The starting design was a 64-residue helical minibinder, modelled against a DUF1203 domain-containing protein from Pseudomonadota.

Target sequence: MSVTQSAFKIVALPAEPFAPLFELDDASLTARGMRRCIADDPTAYPCRVSLDNAAVGEEVLLLPFDHHVTASPYRASGAIFVSRDAVRAEPAVNEVPPQFRRKRLSVRAYNRDGDLIGADVTTGDALEACMSALLEVAEVACLHLHHAAHGCYLCRVERADAAPGA

Starting binder sequence: QSAEEAQMKKFFGDDYEKLFEAFKAYRKNGELSKADMELFKETREKNPEMFKAFMFFIYQLLNQ

Modelled complex:
């Protein structure tokens, strides 16, 4: 029998935890290691809430973010952009945000203890197959997507079930 | 000169030049004065879509 690929769901960050940060003055942001920017290029400010680029003129924050919160030695953080006016992306099951197609991605698989137990690098065009293959491993609890070269966190990926009892 | 430039000047009036120079300086130096930051904020709040259209218009001019 042919291998059945697991369904996946890409999960963007919620907007609400970031909203109060936009109300801080620049001194308060700097004290937190954060930076206010105005998007001055249509592709240089990818937002992890909308999973899209901020439009030119949008206010964005560059901030340290704990993208892998765990007791494991694999715990990790890194800088992300968030746009003030971002609407949270809600990709459907098995849907990949269009902007990911032009990227080379690192796909990191973690178990329930937060340990890194698998990884691969893929083009955006091969992303679905890469994610599904990693999710076939029963011990994998989730995936994280990162930009392959810079290492920036993009999103979480969860295994999705088509229906209860499937 | 261009129809789009004329429309932007008509819409933004006296703020046209202030916004233009502030964005240009920001792109060059990465700095936005407190006064210019408030101008950007007030302008965006008043008409978000026109503000974004103007910022993209300036971006296009500066990258020609």
């Amino acid at each position: 029998m042919s291998v059945t690929q697991s369904a996946f769901k890409i999960v963007a960050l919620p907007a609400e935890p970031f909203a109060p940060l936009f109300e801080l003055d620049d001194a308060s942001l700097t004290a937190r290691g954060m930076r206010r920017c105005i998007a001055d290029d249509p592709t240089a400010y990818p937002c992890r809430v909308s999973l899209d680029n901020a439009a030119v003129g949008e206010e964005v924050l560059l901030l340290p973010f704990d993208h892998h919160v765990t007791a494991s030695p694999y715990r990790a953080s890194g800088a992300i952009f968030v746009s003030r006016d971002a609407v949270r992306a809600e990709p459907a099951v098995n849907e990949v945000p269009p902007q990911f197609r032009r990227k080379r991605l690192s796909v990191r698989a973690y178990n329930r203890d937060g340990d890194l137990i698998g990884a691969d690098v893929t083009t955006g065009d091969a992303l679905e197959a890469c994610m599904s293959a990693l999710l076939e491993v029963a011990e994998v609890a989730c995936l994280h997507l990162h930009h392959a070269a810079h290492g920036c966190y993009l999103c979480r990926v969860e295994r999705a079930d088509a229906a209860p009892g499937a | 000169q261009s129809a789009e430039e004329a429309q932007m000047k008509k819409f933004f009036g006296d703020d046209y030049e202030k916004l233009f120079e502030a964005f240009k300086a920001y792109r060059k130096n990465g700095e936005l004065s407190k006064a210019d930051m408030e101008l950007f904020k007030e302008t965006r709040e008043k008409n978000p879509e026109m503000f974004k259209a103007f910022m993209f218009f300036i971006y296009q001019l500066l990258n020609q």

All structures here were predicted, and the outcomes were computed from them, not measured.

On binder helix 2, Phe23, Tyr26 and Arg27 gathered around target Asp40, and Tyr26 hydrogen-bonded to the backbone of target Ile38. From helix 3, Phe40 lay against that isoleucine while Arg44 formed a salt bridge with target Glu59. Helix 4 covered target Val56 and Gly57 with Phe51, Met55 and Phe56, and its Tyr59 reached target Asp41 and Pro42.

The first design changed binder Phe51, which rested on target Gly57, to Tyr. Predicted affinity was higher. The ring kept its contact and added a hydrogen bond to the glycine backbone, a likely benefit of the new hydroxyl. Binder Arg44 also switched from target Glu59 to Asp85, and binder Tyr59 reached target Val56. This became the working design.

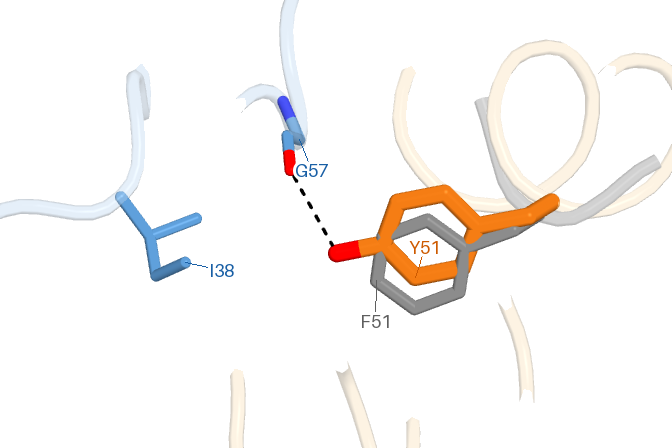
Phe51 to Tyr beside target Ile38 and Gly57, with the old side chain gray, the new one orange and target residues blue. Each close-up shows one of several predicted models, with close polar atoms joined by dashes; a bond that most other predictions lack is treated as absent in the text.

The next design combined Tyr26 to Phe, Arg27 to Lys and Phe40 to Met, at binder positions that held target Ile38 and Asp40. It was far less likely to bind, by the model, and had no reliable placement. Removing the Tyr26 hydroxyl plausibly cost a backbone hydrogen bond, but that mutation was not isolated.

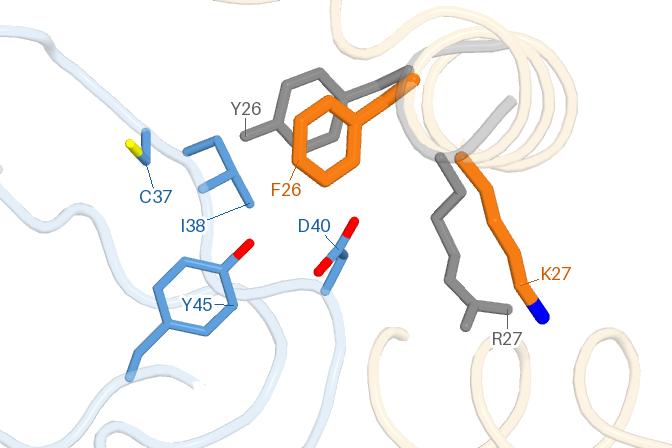
Tyr26 to Phe and Arg27 to Lys, overlaid on the earlier pose near target Cys37, Ile38, Asp40 and Tyr45.

Phe23 to Leu, Arg44 to Asp and Tyr51 to Lys altered the binder residues facing target Asp40 and Val56, Asp85, and Gly57, respectively. The combination greatly underperformed in silico. Leu23 no longer reached Val56, Asp44 put a negative charge near Asp85, and Lys51 only grazed Gly57. Each could have contributed.

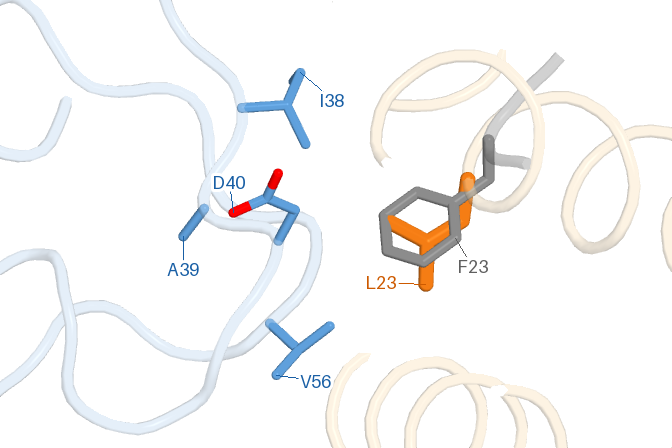
Phe23 to Leu near target Ile38, Ala39, Asp40 and Val56.

Binder Arg44, paired with target Asp85 but also near the positive Arg84, was changed to Tyr. Predicted affinity was about the same. Tyrosine lay against Asp85 and hydrogen-bonded to it, apparently compensating for the salt bridge. The working design kept arginine.

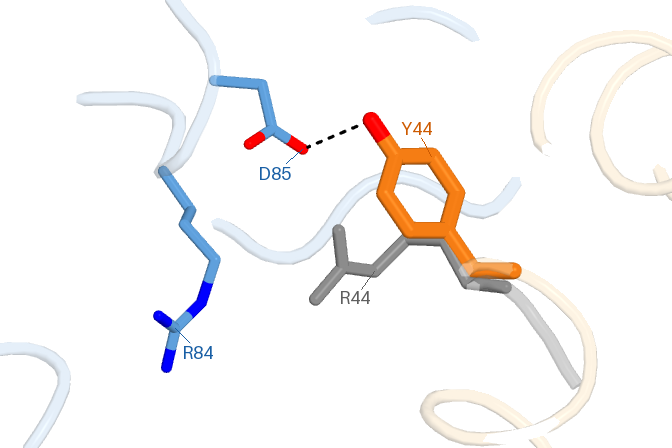
Arg44 to Tyr beside target Arg84 and Asp85.

Phe56 to Ser replaced a binder ring that sat against target Pro42 and Val56. The mutation was computed to be unfavorable. Serine scarcely reached Val56, and the lost nonpolar packing probably outweighed new contacts from binder Tyr59 to target Asp40 and Asp41.

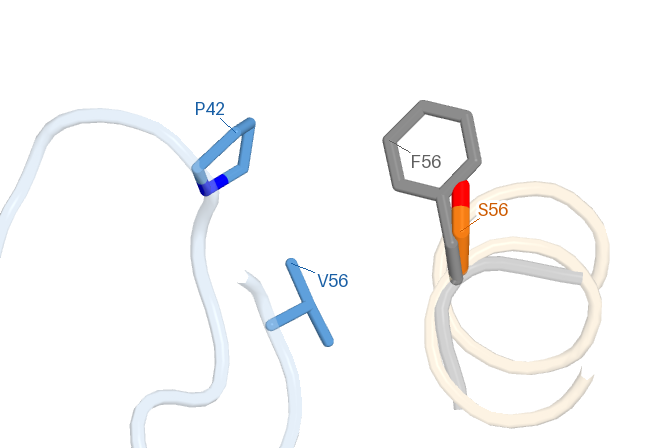
Phe56 to Ser beside target Pro42 and Val56.

On binder helix 3, Met37 touched target Arg36, Ile38 and Glu59. Changing it to Arg left predicted affinity essentially unchanged. Arginine retained only the contact with the like-charged Arg36, a cost perhaps offset by a new salt bridge between binder Lys52 and target Glu58.

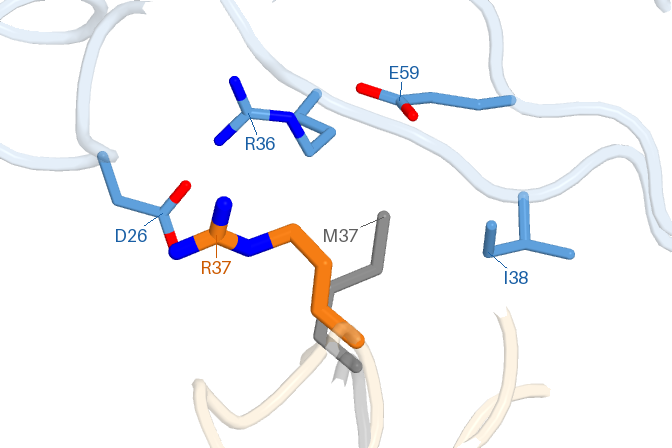
Met37 to Arg among target Asp26, Arg36, Ile38 and Glu59.

Phe23 to Arg, Arg27 to Lys and Phe56 to Lys changed binder residues that together covered target Asp40, Pro42 and Val56. Predicted affinity was much lower, and the binder's position was uncertain. Putting charges where two rings had packed was a plausible cause.

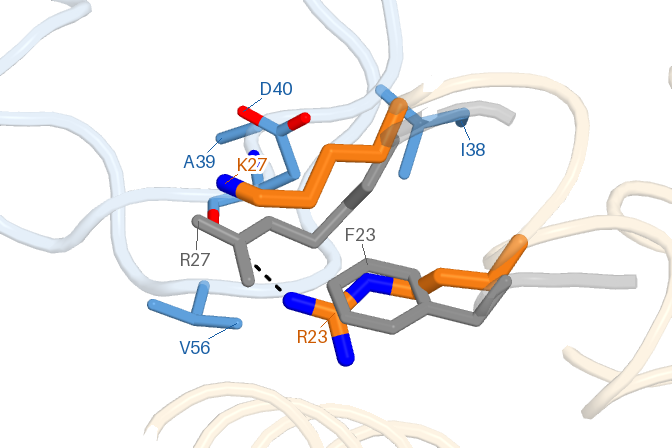
Phe23 to Arg and Arg27 to Lys, with target Ile38, Ala39, Asp40 and Val56.

Gln1 to Met changed the binder's N terminus, which had no lasting contact with the target. The mutation was computed to be neutral, and methionine likewise found no partner.

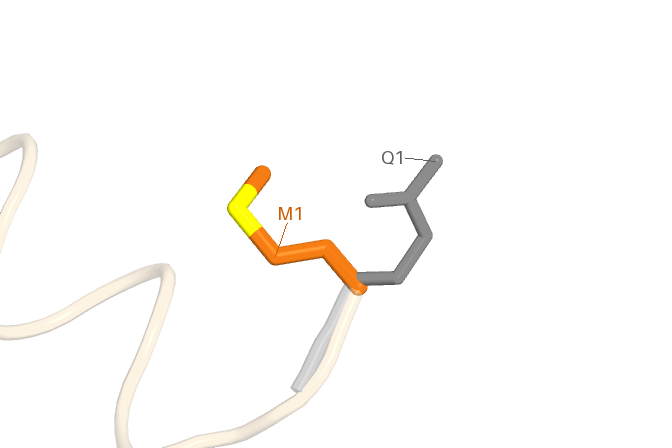
Gln1 to Met, with no target residue close enough to draw.

Binder Phe56, on target Pro42 and Val56, was next changed to Tyr. The design performed about equally in silico. Both contacts survived, suggesting that the ring did the work and the hydroxyl added little.

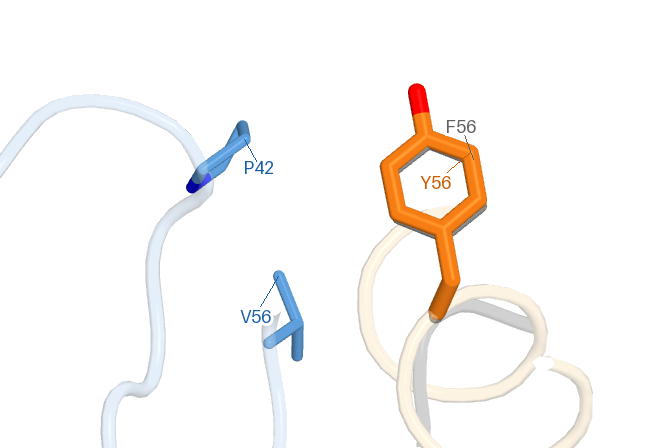
Phe56 to Tyr beside target Pro42 and Val56.

Arg27 to Asn shortened a binder side chain that lay along target Asp40 and hydrogen-bonded to its backbone. Predicted affinity held steady. Asparagine also hydrogen-bonded to Asp40, so positive charge seemed dispensable here.

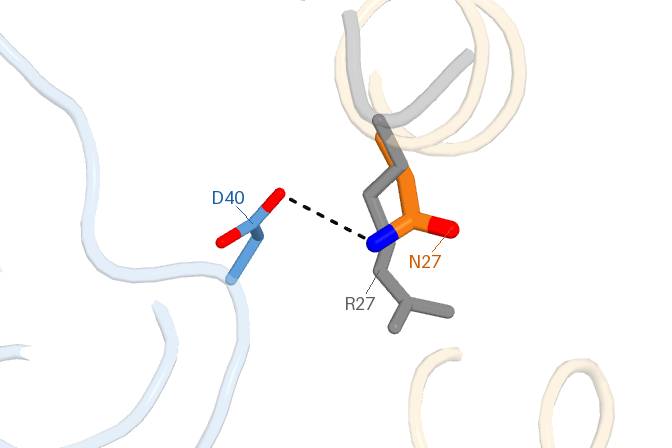
Arg27 to Asn beside target Asp40.

Arg44 to Val replaced the binder's salt-bridge partner for target Asp85. The model rated this design far less likely to bind and could not place it with confidence. Since tyrosine had been tolerated, valine probably lacked the reach and polar tip needed to engage the aspartate.

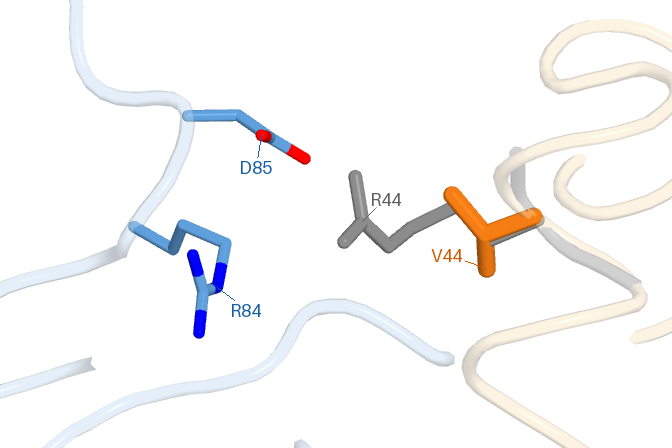
Arg44 to Val, overlaid on the earlier pose near target Arg84 and Asp85.

Another design joined Arg44 to Tyr, Lys52 to Phe and Tyr59 to Ala. Binder Arg44 had paired with target Asp85, Lys52 had brushed target Val56 and Glu58, and Tyr59 had covered target Asp41, Pro42 and Val56. The set was computed to be strongly unfavorable. The binder shifted, putting Phe52 against target Leu13, Pro14 and Phe65 and Tyr44 against target Arg156, while Ala59 had no steady partner. Tyr44 alone had been neutral, so suspicion fell on the other mutations or the combination.

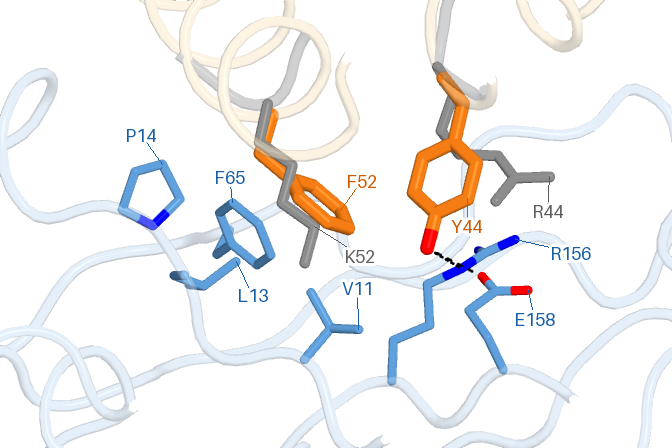
Lys52 to Phe and Arg44 to Tyr near target Leu13, Pro14, Phe65 and Arg156, with the old binder overlaid on the new pose.

Ala3 to Glu, Phe20 to His and Leu32 to Met came together. Of these binder positions, only the loop residue Leu32 consistently touched the target, at Ile38. The design underperformed in silico. Met32 kept that contact and the others gained none, so the contacts did not explain the result.

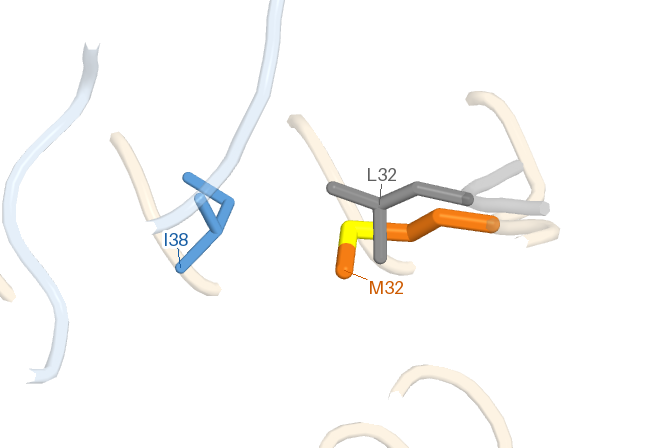
Leu32 to Met beside target Ile38.

Phe56 to Ile exchanged the binder ring on target Pro42 and Val56 for a branched side chain. Predicted affinity was far lower. Isoleucine lost Pro42 and hardly met Val56, suggesting that hydrophobicity could not replace a ring's reach. The contacts did not show why the penalty exceeded serine's.

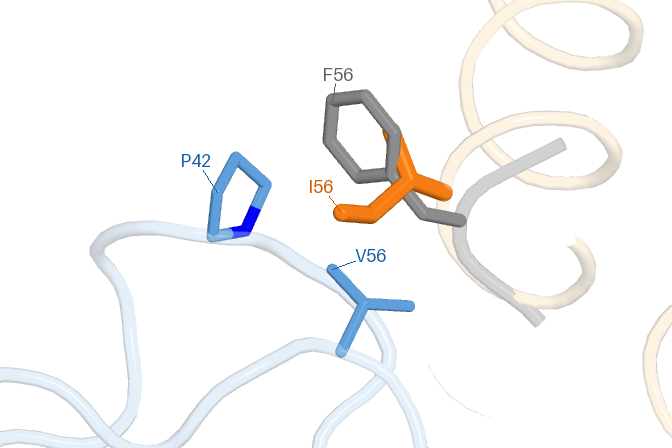
Phe56 to Ile beside target Pro42 and Val56.

The working design, still carrying only Tyr51 as a change, next received Met37 to Arg, Lys41 to Arg and Glu45 to Lys on helix 3. Met37 had touched target Arg36, Ile38 and Glu59, while the other two had no steady partners. This design greatly outperformed it in silico and became the new working design.

Binder Arg41 formed salt bridges with target Glu23 and Glu59 and hydrogen-bonded to the backbone of target Phe22. Binder Arg37 paired with target Asp26, Lys45 stayed free, and Tyr59 regained its hydrogen bond to target Asp41. Engaging the acidic patch apparently outweighed repulsion from target Arg36 and Arg84. Arg37 alone had been neutral, so the gain seemed to need at least one of its companions.

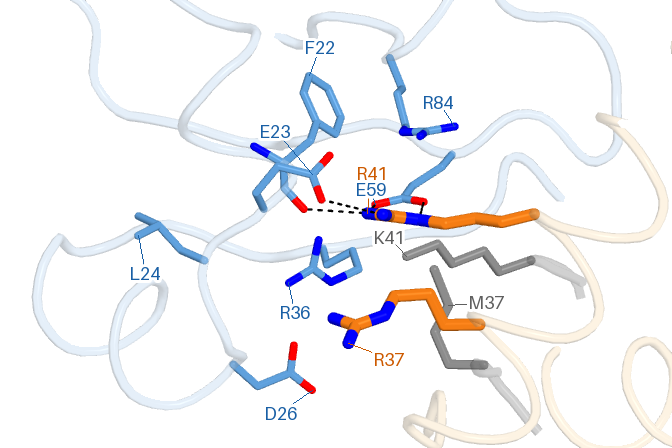
Met37 to Arg and Lys41 to Arg among target Phe22, Glu23, Asp26, Arg36, Glu59 and Arg84.

Arg27 to Thr, Phe40 to Gln and Arg44 to Lys changed the binder's partners for target Asp40, Ile38, and Glu58 and Asp85, respectively. Predicted affinity was lower. Lys44 kept both salt bridges, whereas Thr27 and Gln40 only skimmed their partners, making lost packing the likelier explanation.

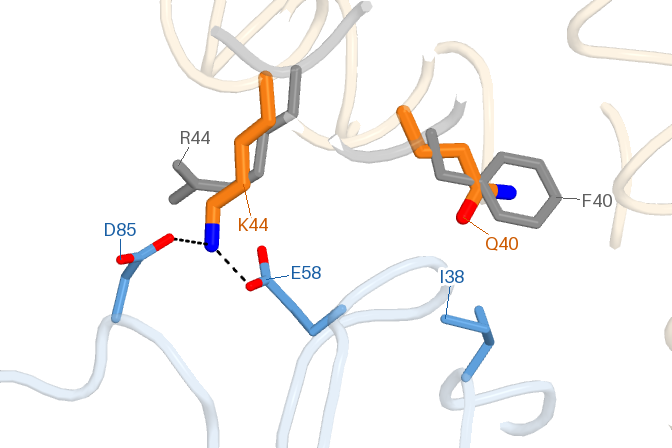
Arg44 to Lys and Phe40 to Gln near target Ile38, Glu58 and Asp85.

Binder Ala35, on helix 3 but outside the interface, was changed to Glu. The design was about as likely to bind, by the model, and glutamate also stayed clear of the target.

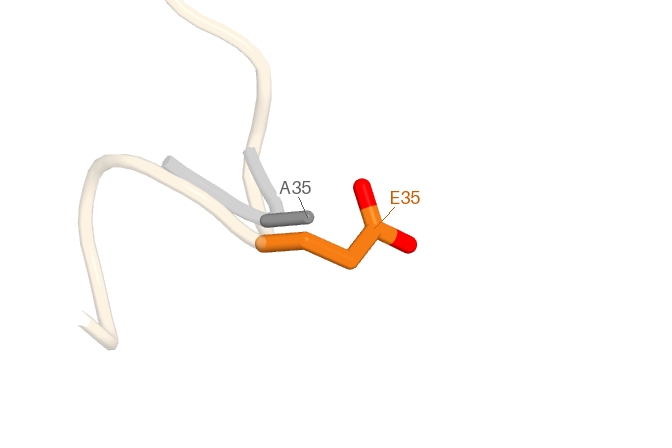
Ala35 to Glu, with no target residue close enough to draw.

Tyr26 to Ile, Arg41 to Met and Arg44 to Leu replaced the binder tyrosine bonded to target Ile38 and the arginines paired with target Glu23, Glu58, Glu59 and Asp85. The design was computed to be highly unfavorable, and no dependable pose emerged. These nonpolar side chains could not supply the same hydrogen bonds or salt bridges, which probably mattered.

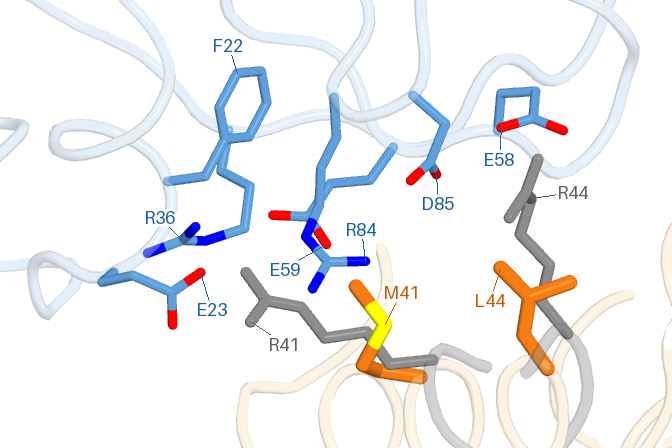
Arg41 to Met and Arg44 to Leu, overlaid on the earlier pose near target Glu23, Glu58, Glu59 and Asp85.

Phe23 to Tyr added a hydroxyl to a binder ring nestled against target Ile38, Asp40 and Val56. Predicted affinity was much lower. Tyrosine hydrogen-bonded to the Asp40 backbone but left Ile38 and Val56, while binder Arg27 and Phe56 lost their packing on target Asp40 and Pro42. Accommodating the hydroxyl seemingly disturbed more than the new bond repaid.

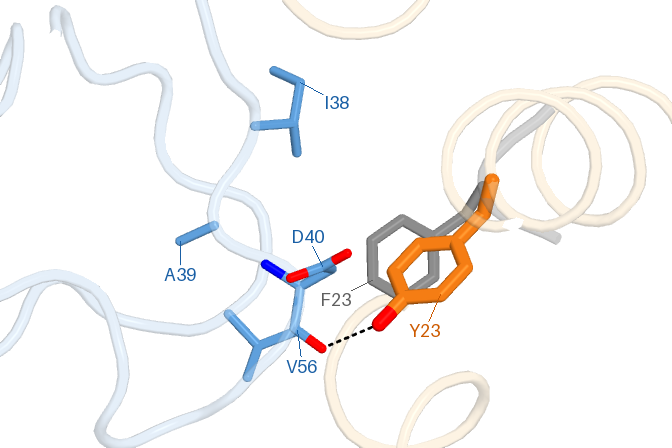
Phe23 to Tyr near target Ile38, Ala39, Asp40 and Val56.

The best design overall carried Met37 to Arg, Lys41 to Arg, Glu45 to Lys and Phe51 to Tyr. Its interface was confidently modelled, and its predicted affinity was far higher than the starting design's.

Final binder sequence: QSAEEAQMKKFFGDDYEKLFEAFKAYRKNGELSKADRELFRETRKKNPEMYKAFMFFIYQLLNQ

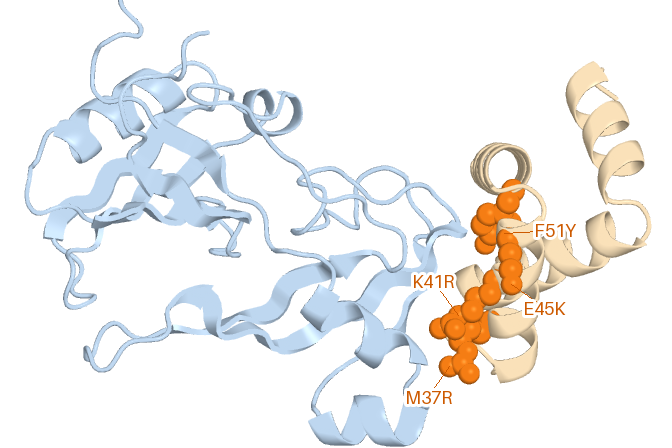
The final complex, with the target pale blue, the binder pale orange and the changed side chains as orange spheres.

The predictions favored aromatic packing over target Ile38, Pro42, Val56 and Gly57. On the binder, that meant Phe at 23, Tyr at 51 and either ring at 56. Tyr26, Phe40 and Tyr59 also appeared worth keeping, though each was changed only in combination. Toward the target's acidic residues, the model favored long polar side chains on helix 3: Arg37 and Arg41, introduced together with Lys45, and Arg or Tyr at 44. Binder position 27 accepted Asn, and the changes at 1 and 35 made little difference. The predictions disfavored Ser or Ile at 56, a short nonpolar residue at 44, and a hydroxyl at 23, where a hydrogen bond came at the expense of packing.